User: How can an antibody grip a mostly helical surface where charged side chains, many of them glutamates, sit among hydrophobic ones? The target is a DUF7006 family protein from Enterococcus casseliflavus.

Target sequence: MIEIVNNDVFDNAEAYFEYFDKKCVELGKYERNYKVVEEIKKICGEMLEAINAITPDTFFNSVSKILGYDARLQILIEMANEFPMLSSEQVIELSRKEYKSYSKELCGYFLKDVVPHSLYFSVN

Starting antibody Fv: VH: DVQLQESGPSLVKPSQTLSLTCSVTGDSVTSRAWSWIRKFPGNRLEYMGYVLRSGITFYNPSLKSRISITRDTSKNQYYLDLNSVTTEDTATYYCANLSGEYWGQGTLVTVSA VL: DIVLTQSPATLSVTPGNSVSLSCRASQSIDNALHWYQQKSHESPRLLIKAANTLDSGIPSRFSGSGSGTDFTLSINSVETEDFGMYFCQQLNDKPFTFGGGTKLEIK

Co-folded model of the target and the binder:
């Protein structure tokens, strides 16, 4: 389970996105991070669109997208922190490859544990 | 200053599980990504796998799913388990952070009947 | 897996002379290459990050160059403490493979 730095986005979206705005300011002090900052902002924008698209009919799909976006953000920041000597393009590519591996694990977890439970519990 | 130290058995019998510990001082085991690397006789280095700060792992496919890397936050340690070992797993095993700035001293593990 | 080929396998040099060590990748790795030194009975020591950036505390006689597939570690005026093994490692795609190494020895 990937840890969200603040409360999860469903509980306090303002604090969640404010954390990433601050992270973008810190990373953006260095030109080498320019495309990482752009990628963070892009993912945050897409996440906000998915949040705003939540309806009772789209709830499951929207939540799955939002959890995926959160995973991409956390992995991207981790790769940027671990490989500060690499270019933004290399960091983004490493993070995309890592997310592909993670999304396979998440899908397996989702099918084993989440989907069976969701058949008994309605969501708004 | 981050320091890493490997510990574990120096001799393991074939078909058993090789279990190694890396003790981390100077940093939290959850604040960095950590890896295991081994060096075979003849100076060939093999990247075995890593665990990210988030807990996500990667294992080299060459190890055919025999590998597991785990952490214990309370002891500030991370671990290597390599099951079903053969004499071909005889090597010096190193713990290191993922980007290669800090390495343990290495521990020679011999797999022999 | 990305294969790194180091050459020569052994390089003999008289202290005071300069040398260059080669690392060639089987596909482009941009600049995602580290260089390590490993002396007998020691762990690897990071020398060069991302092809050309000196790690903290590494003497300026070491330098790295290259991008794509061809990389060079240069040592100007080799000193006696420089003898040992040198490895490259790529960080472009997992697994983060190593080269076969170059042994630098006294002539």
């Amino acid at each position: 389970m990937i840890e969200i730095v603040n409360n999860d986005v469903f509980d306090n979206a303002e604090a969640y996105f404010e954390y990433f705005d601050k992270k973008c300011v810190e990373l953006g002090k260095y030109e080498r991070n320019y495309k990482v900052v752009e990628e963070i902002k892009k993912i945050c924008g897409e996440m906000l669109e998915a949040i705003n698209a939540i309806t009772p009919d789209t709830f499951f799909n929207s939540v799955s997208k939002i959890l995926g976006y959160d995973a991409r953000l956390q992995i991207l920041i981790e790769m940027a922190n671990e490989f500060p000597m690499l270019s933004s393009e290399q960091v983004i590519e490493l993070s995309r490859k890592e997310y592909k591996s993670y999304s396979k694990e998440l899908c397996g977890y989702f099918l084993k544990d989440v989907v069976p439970h969701s058949l008994y519990f309605s969501v708004n | 200053d981050v320091q890493l130290q490997e510990s574990g058995p120096s001799l393991v019998k074939p078909s058993q599980t090789l279990s190694l510990t890396c003790s981390v001082t100077g940093d939290s085991v959850t604040s960095r990504a950590w890896s295991w690397i081994r060096k075979f006789p003849g100076n060939r280095l093999e990247y075995m796998g890593y665990v990210l700060r988030s807990g996500i792992t990667f294992y080299n496919p060459s190890l055919k799913s025999r590998i597991s890397i785990t952490r214990d936050t309370s002891k500030n340690q991370y671990y290597l388990d390599l099951n079903s070992v053969t004499t071909e797993d005889t090597a010096t095993y190193y713990c290191a952070n993922l980007s290669g700035e800090y390495w343990g001293q290495g521990t020679l593990v011999t797999v022999s009947a | 897996d990305i294969v790194l080929t180091q050459s020569p396998a052994t390089l003999s040099v008289t202290p005071g002379n300069s040398v260059s060590l080669s690392c060639r990748a089987s596909q482009s790795i941009d600049n995602a290459l580290h260089w390590y030194q490993q002396k007998s009975h020691e762990s690897p020591r990071l020398l060069i990050k991302a092809a050309n950036t000196l790690d903290s505390g590494i003497p300026s006689r070491f330098s790295g160059s290259g991008s794509g597939t061809d990389f060079t570690l240069s040592i100007n005026s080799v000193e006696t403490e420089d003898f040992g093994m040198y490895f490259c490692q790529q960080l472009n795609d997992k697994p983060f493979t190593f080269g076969g190494g170059t042994k630098l020895e006294i002539k």

Advisor: It must cover the greasy groups while accommodating their charged neighbours. All structures here are computed, and every effect on binding is a prediction from the modelled interface, with nothing measured. Numbering is sequential along each chain; H: and L: mark the antibody's heavy and light chains, and target residues have no prefix.

User: H:Arg53 forms a salt bridge and a backbone hydrogen bond with Glu78, while L:Leu91 rests on Phe83. What do H:Arg53Gln and L:Leu91Ile do?

Advisor: Predicted affinity increases greatly, and both are carried forward. Glutamine gives up the salt bridge but keeps the backbone bond; isoleucine reaches Leu86 as well as Phe83. Broader hydrophobic contact may help, though the two effects cannot be separated.

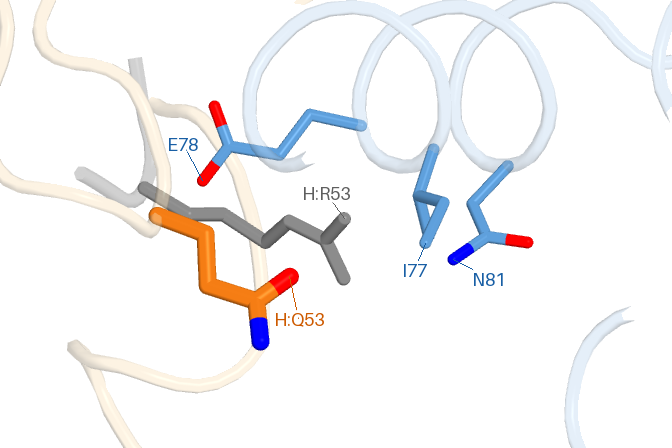
H:Arg53Gln beside Ile77, Glu78 and Asn81, with the old side chain gray, the new one orange and target residues blue. In every panel, a dashed line is a polar contact in that particular model; the discussion ignores those that don't recur across predictions.

User: H:Ala33 lies against Glu82, bonding through the backbone, and L:Lys94 pairs with Glu98 and hydrogen-bonds to Ser101. What about H:Ala33Gly with L:Lys94Thr?

Advisor: The modelled interface improves, so both stay. Glycine retains the backbone bond, while threonine merely grazes Leu94. H:Tyr50 gains Met79 and H:Leu52 leaves Glu98. The heavy chain may settle more comfortably, and the lysine's salt bridge appears dispensable.

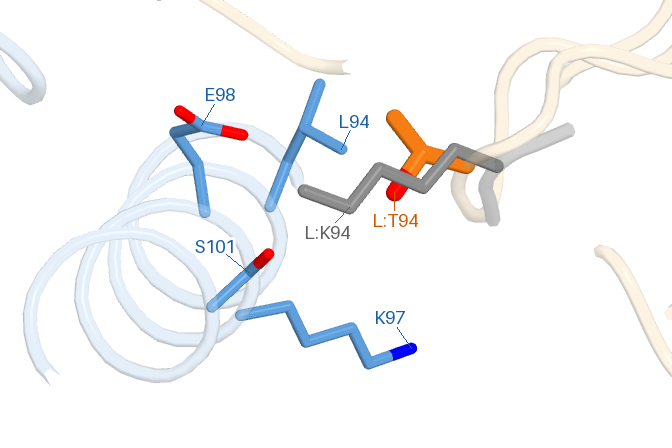
L:Lys94Thr with Leu94, Lys97, Glu98 and Ser101.

User: H:Gly55 has no steady contact, and H:Phe58 only brushes Glu98. How do H:Gly55Tyr and H:Phe58Trp fare?

Advisor: They are predicted to be neutral and are dropped. Tyrosine hydrogen-bonds to Asp70 and the Ala71 backbone and meets Tyr102; tryptophan skims Glu98 and Ser101. Why these additions bring no gain is unclear.

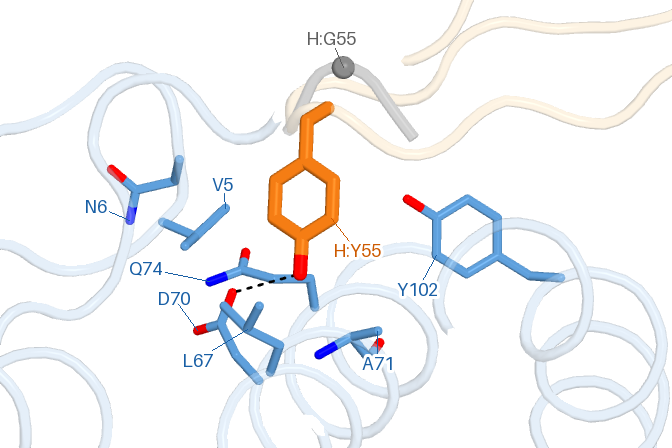
H:Gly55Tyr near Asp70, Ala71 and Tyr102, with the old binder laid onto the new pose.

User: H:Gly33 holds its backbone bond to Glu82; H:Tyr50 contacts Met79 and hydrogen-bonds to Glu98. What follows from H:Gly33Lys and H:Tyr50Asp?

Advisor: The pair is predicted to destabilize the complex severely, and no reliable binding pose emerges. Lysine may not fit where glycine and alanine do, and aspartate would replace a ring with negative charge near Glu98.

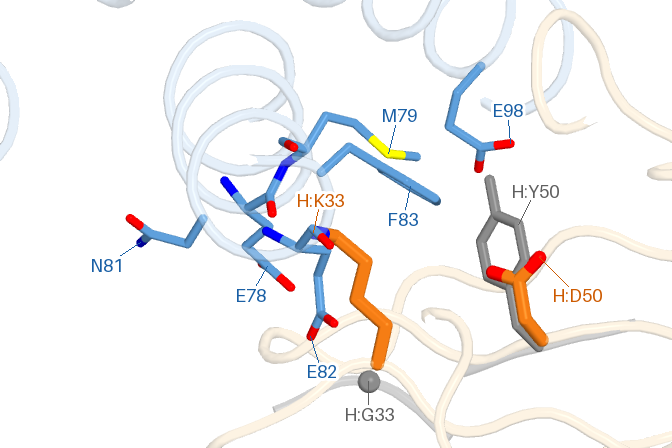
H:Gly33Lys and H:Tyr50Asp laid onto the earlier pose, near Met79, Glu82 and Glu98.

User: L:Asp30 touches Gln90 and hydrogen-bonds to it. What does L:Asp30Tyr do?

Advisor: Predicted affinity is essentially unchanged, so aspartate stays. Tyrosine hardly reaches Gln90, suggesting that the bond contributes little.

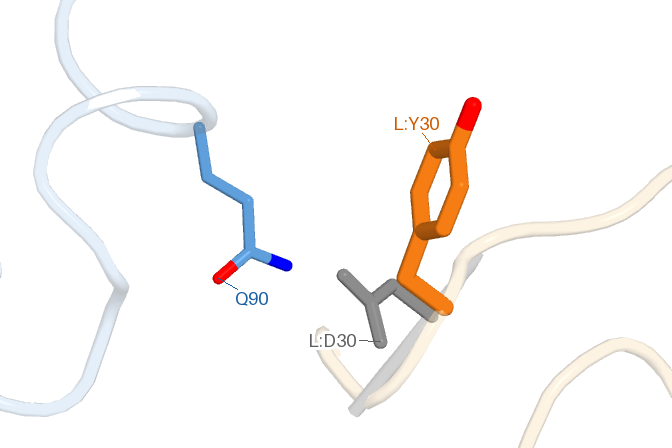
L:Asp30Tyr beside Gln90.

User: H:Ser54 touches Gln74 and bonds to Glu78 through backbone and side chain, while L:Asn31 hydrogen-bonds to Gln90. And with H:Ser54Arg and L:Asn31Met?

Advisor: That design is far inferior by the score. Arginine keeps only the Gln74 contact, and methionine just brushes Gln90. The lost hydrogen bonds at either position could be responsible.

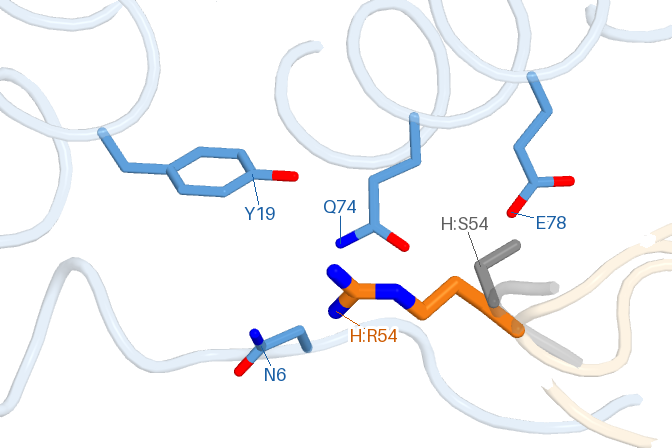
H:Ser54Arg with Gln74 and Glu78.

User: H:Tyr50 lies against Met79 and Glu98, hydrogen-bonding to the latter. What happens with H:Tyr50Phe?

Advisor: It is predicted to be beneficial and joins the best design so far. The ring keeps both contacts without the bond. Perhaps the hydroxyl never repays the cost of shedding its water.

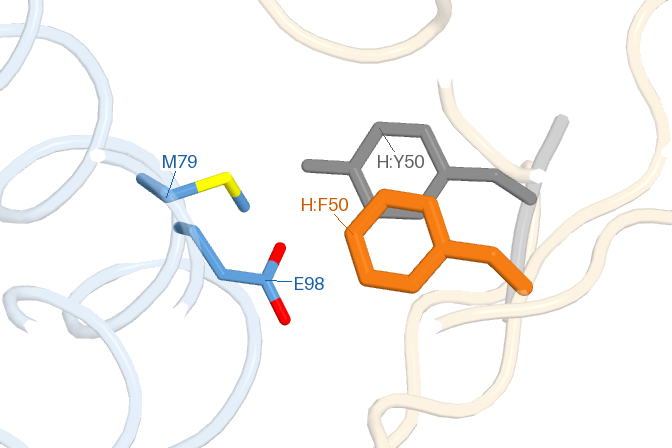
H:Tyr50Phe with Met79 and Glu98.

User: In this background, L:Asp30 scarcely touches Gln90. How does L:Asp30Tyr behave here?

Advisor: The modelled interface is about as good as before, and the change is left out. Tyrosine likewise grazes Gln90, and a salt bridge appearing between L:Asp93 and Lys97 brings no evident benefit.

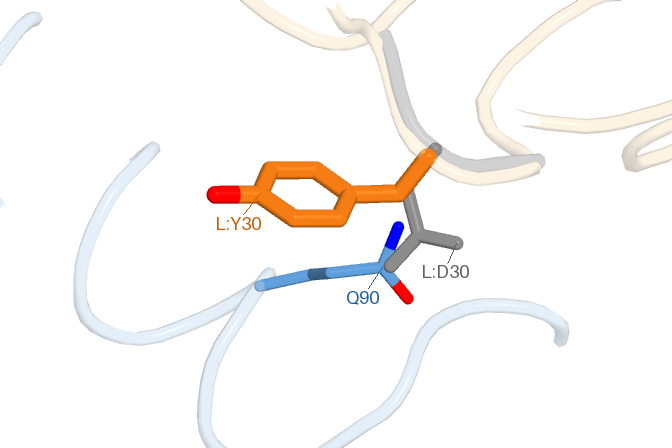
L:Asp30Tyr next to Gln90.

User: H:Leu52 sits against Ile75 and Glu78; H:Thr57 skims Glu98, Tyr102 and Glu105. What about H:Leu52Arg with H:Thr57Met?

Advisor: Predicted affinity decreases sharply. Arginine keeps leucine's contacts and forms salt bridges with Glu78 and Glu98, but H:Gln53 loses its backbone bond to Glu78, and methionine finds no steady partner. The new ion pairs may come at the expense of the loop's fit.

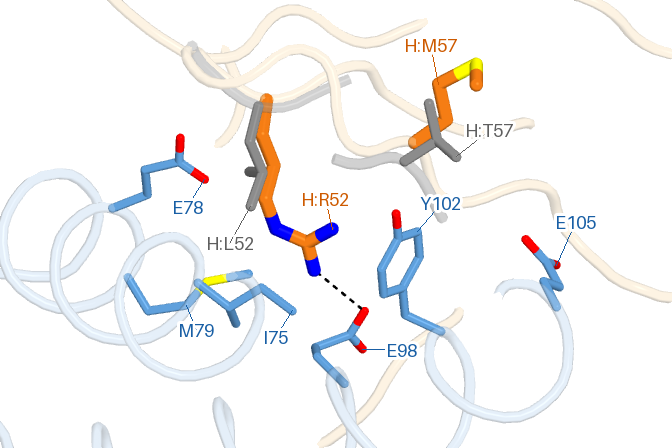
H:Leu52Arg and H:Thr57Met among Ile75, Glu78, Glu98 and Tyr102.

User: H:Leu98 covers Glu82 and Phe83, and L:Ile91 covers Phe83 and Leu86. What comes of H:Leu98Asp and L:Ile91Ser?

Advisor: Together they are predicted to be strongly deleterious, leaving no trustworthy pose. Both strip hydrophobic cover from Phe83, and aspartate may also repel Glu82.

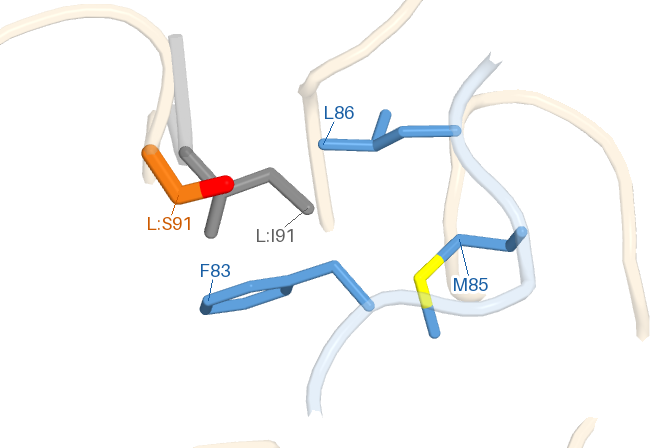
H:Leu98Asp and L:Ile91Ser laid onto the earlier pose, showing position 91 near Phe83, Met85 and Leu86.

User: L:Ile29 makes only glancing contact with Gln90. Does L:Ile29Leu matter?

Advisor: It is predicted to be neutral and is not retained. Leucine is equally peripheral, which probably explains the indifference.

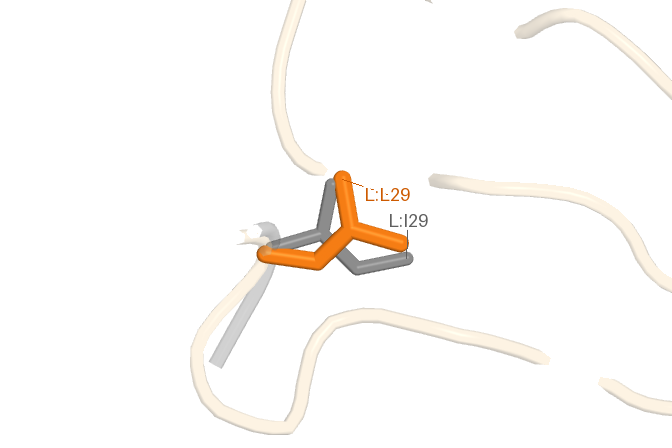
L:Ile29Leu, with no target residue close enough to draw.

User: H:Ser99 brushes Glu82 and Phe83, as L:Asn92 does Leu94 and Lys97. What of H:Ser99Asn with L:Asn92Gly?

Advisor: The design is comparable by the score, so neither is kept. Asparagine settles against Phe83, glycine stays marginal, and L:Asp93 pairs with Lys97. These edge contacts seem to count for little.

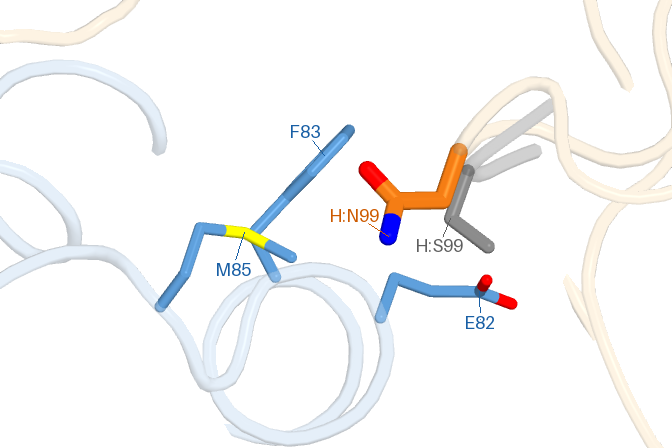
H:Ser99Asn with Glu82, Phe83 and Met85.

User: L:Ala32 lightly touches Leu86 and Gln90, while L:Ile91 sits on Phe83 and Leu86. How about L:Ala32Thr and L:Ile91Tyr?

Advisor: The modelled interface deteriorates markedly. Threonine meets Leu86, tyrosine keeps isoleucine's partners, and H:Phe58 gains Tyr102. However, H:Phe50 loses Glu98 and L:Phe96 loses Leu94, so the added bulk may shift the antibody.

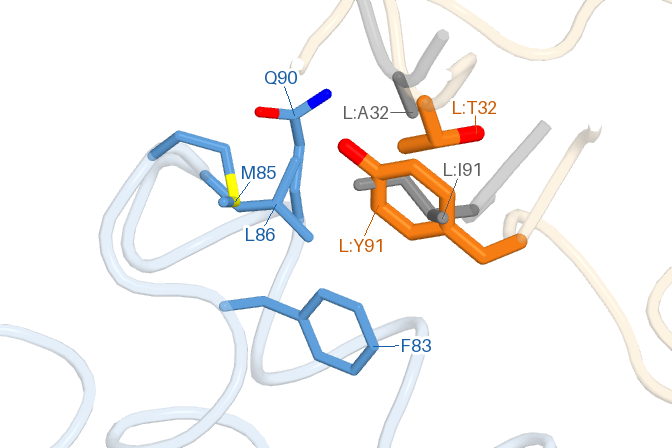
L:Ala32Thr and L:Ile91Tyr with Phe83, Met85, Leu86 and Gln90.

User: H:Ser54 touches Gln74 and bonds to Glu78, and L:Ala50 rests on Met85. What do H:Ser54Thr and L:Ala50Phe do?

Advisor: They are predicted to destabilize the complex substantially. Threonine, like arginine earlier, keeps Gln74 but loses both Glu78 bonds. Phenylalanine spans Phe83, Met85 and Leu86, and L:Asp93 pairs with Lys97, yet L:His34 loses Met85 and L:Ile91 loses Leu86. Crowding at either changed position is plausible.

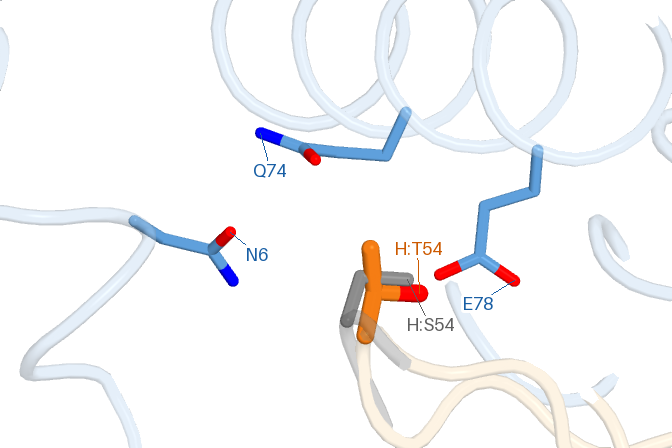
H:Ser54Thr with Asn6, Gln74 and Glu78.

User: Which design comes out best overall?

Advisor: The one carrying H:Ala33Gly, H:Tyr50Phe, H:Arg53Gln, L:Leu91Ile and L:Lys94Thr. It is far superior to the start by the score, with a confidently predicted interface.

Its sequence: VH: DVQLQESGPSLVKPSQTLSLTCSVTGDSVTSRGWSWIRKFPGNRLEYMGFVLQSGITFYNPSLKSRISITRDTSKNQYYLDLNSVTTEDTATYYCANLSGEYWGQGTLVTVSA VL: DIVLTQSPATLSVTPGNSVSLSCRASQSIDNALHWYQQKSHESPRLLIKAANTLDSGIPSRFSGSGSGTDFTLSINSVETEDFGMYFCQQINDTPFTFGGGTKLEIK

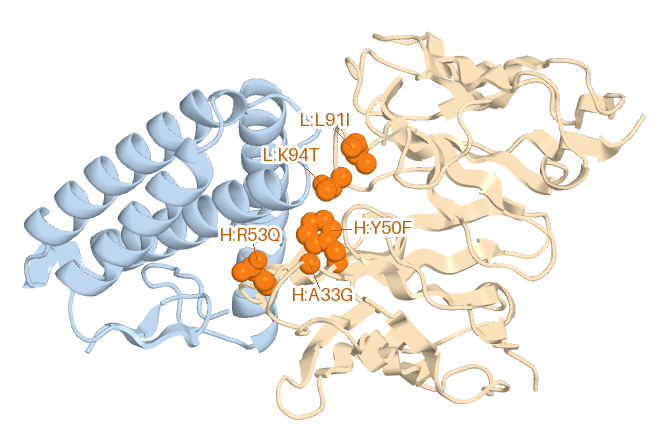
The whole final complex, with the target pale blue, the binder pale orange and side chains that differ from the start as orange spheres.

User: What does this target want from a binder?

Advisor: The predictions favor snug hydrophobic contact: H:Leu98, L:Ile91 and L:Phe96 around Phe83, H:Phe50 against Met79, H:Leu52 and H:Ile56 on Ile75, and a small L:Ala50 beside Met85. For the glutamates, they favor uncharged hydrogen-bond partners, with H:Gly33 bonding to Glu82 and H:Gln53 and H:Ser54 to Glu78. L:Asn31 supplies a further bond to Gln90.

They disfavor new charges at H:33, H:50, H:52 and H:98, anything larger than serine at H:54, serine or tyrosine at L:91, and bulk at L:50, although each warning comes from paired changes. Extra salt bridges and contacts at the rim show no predicted benefit.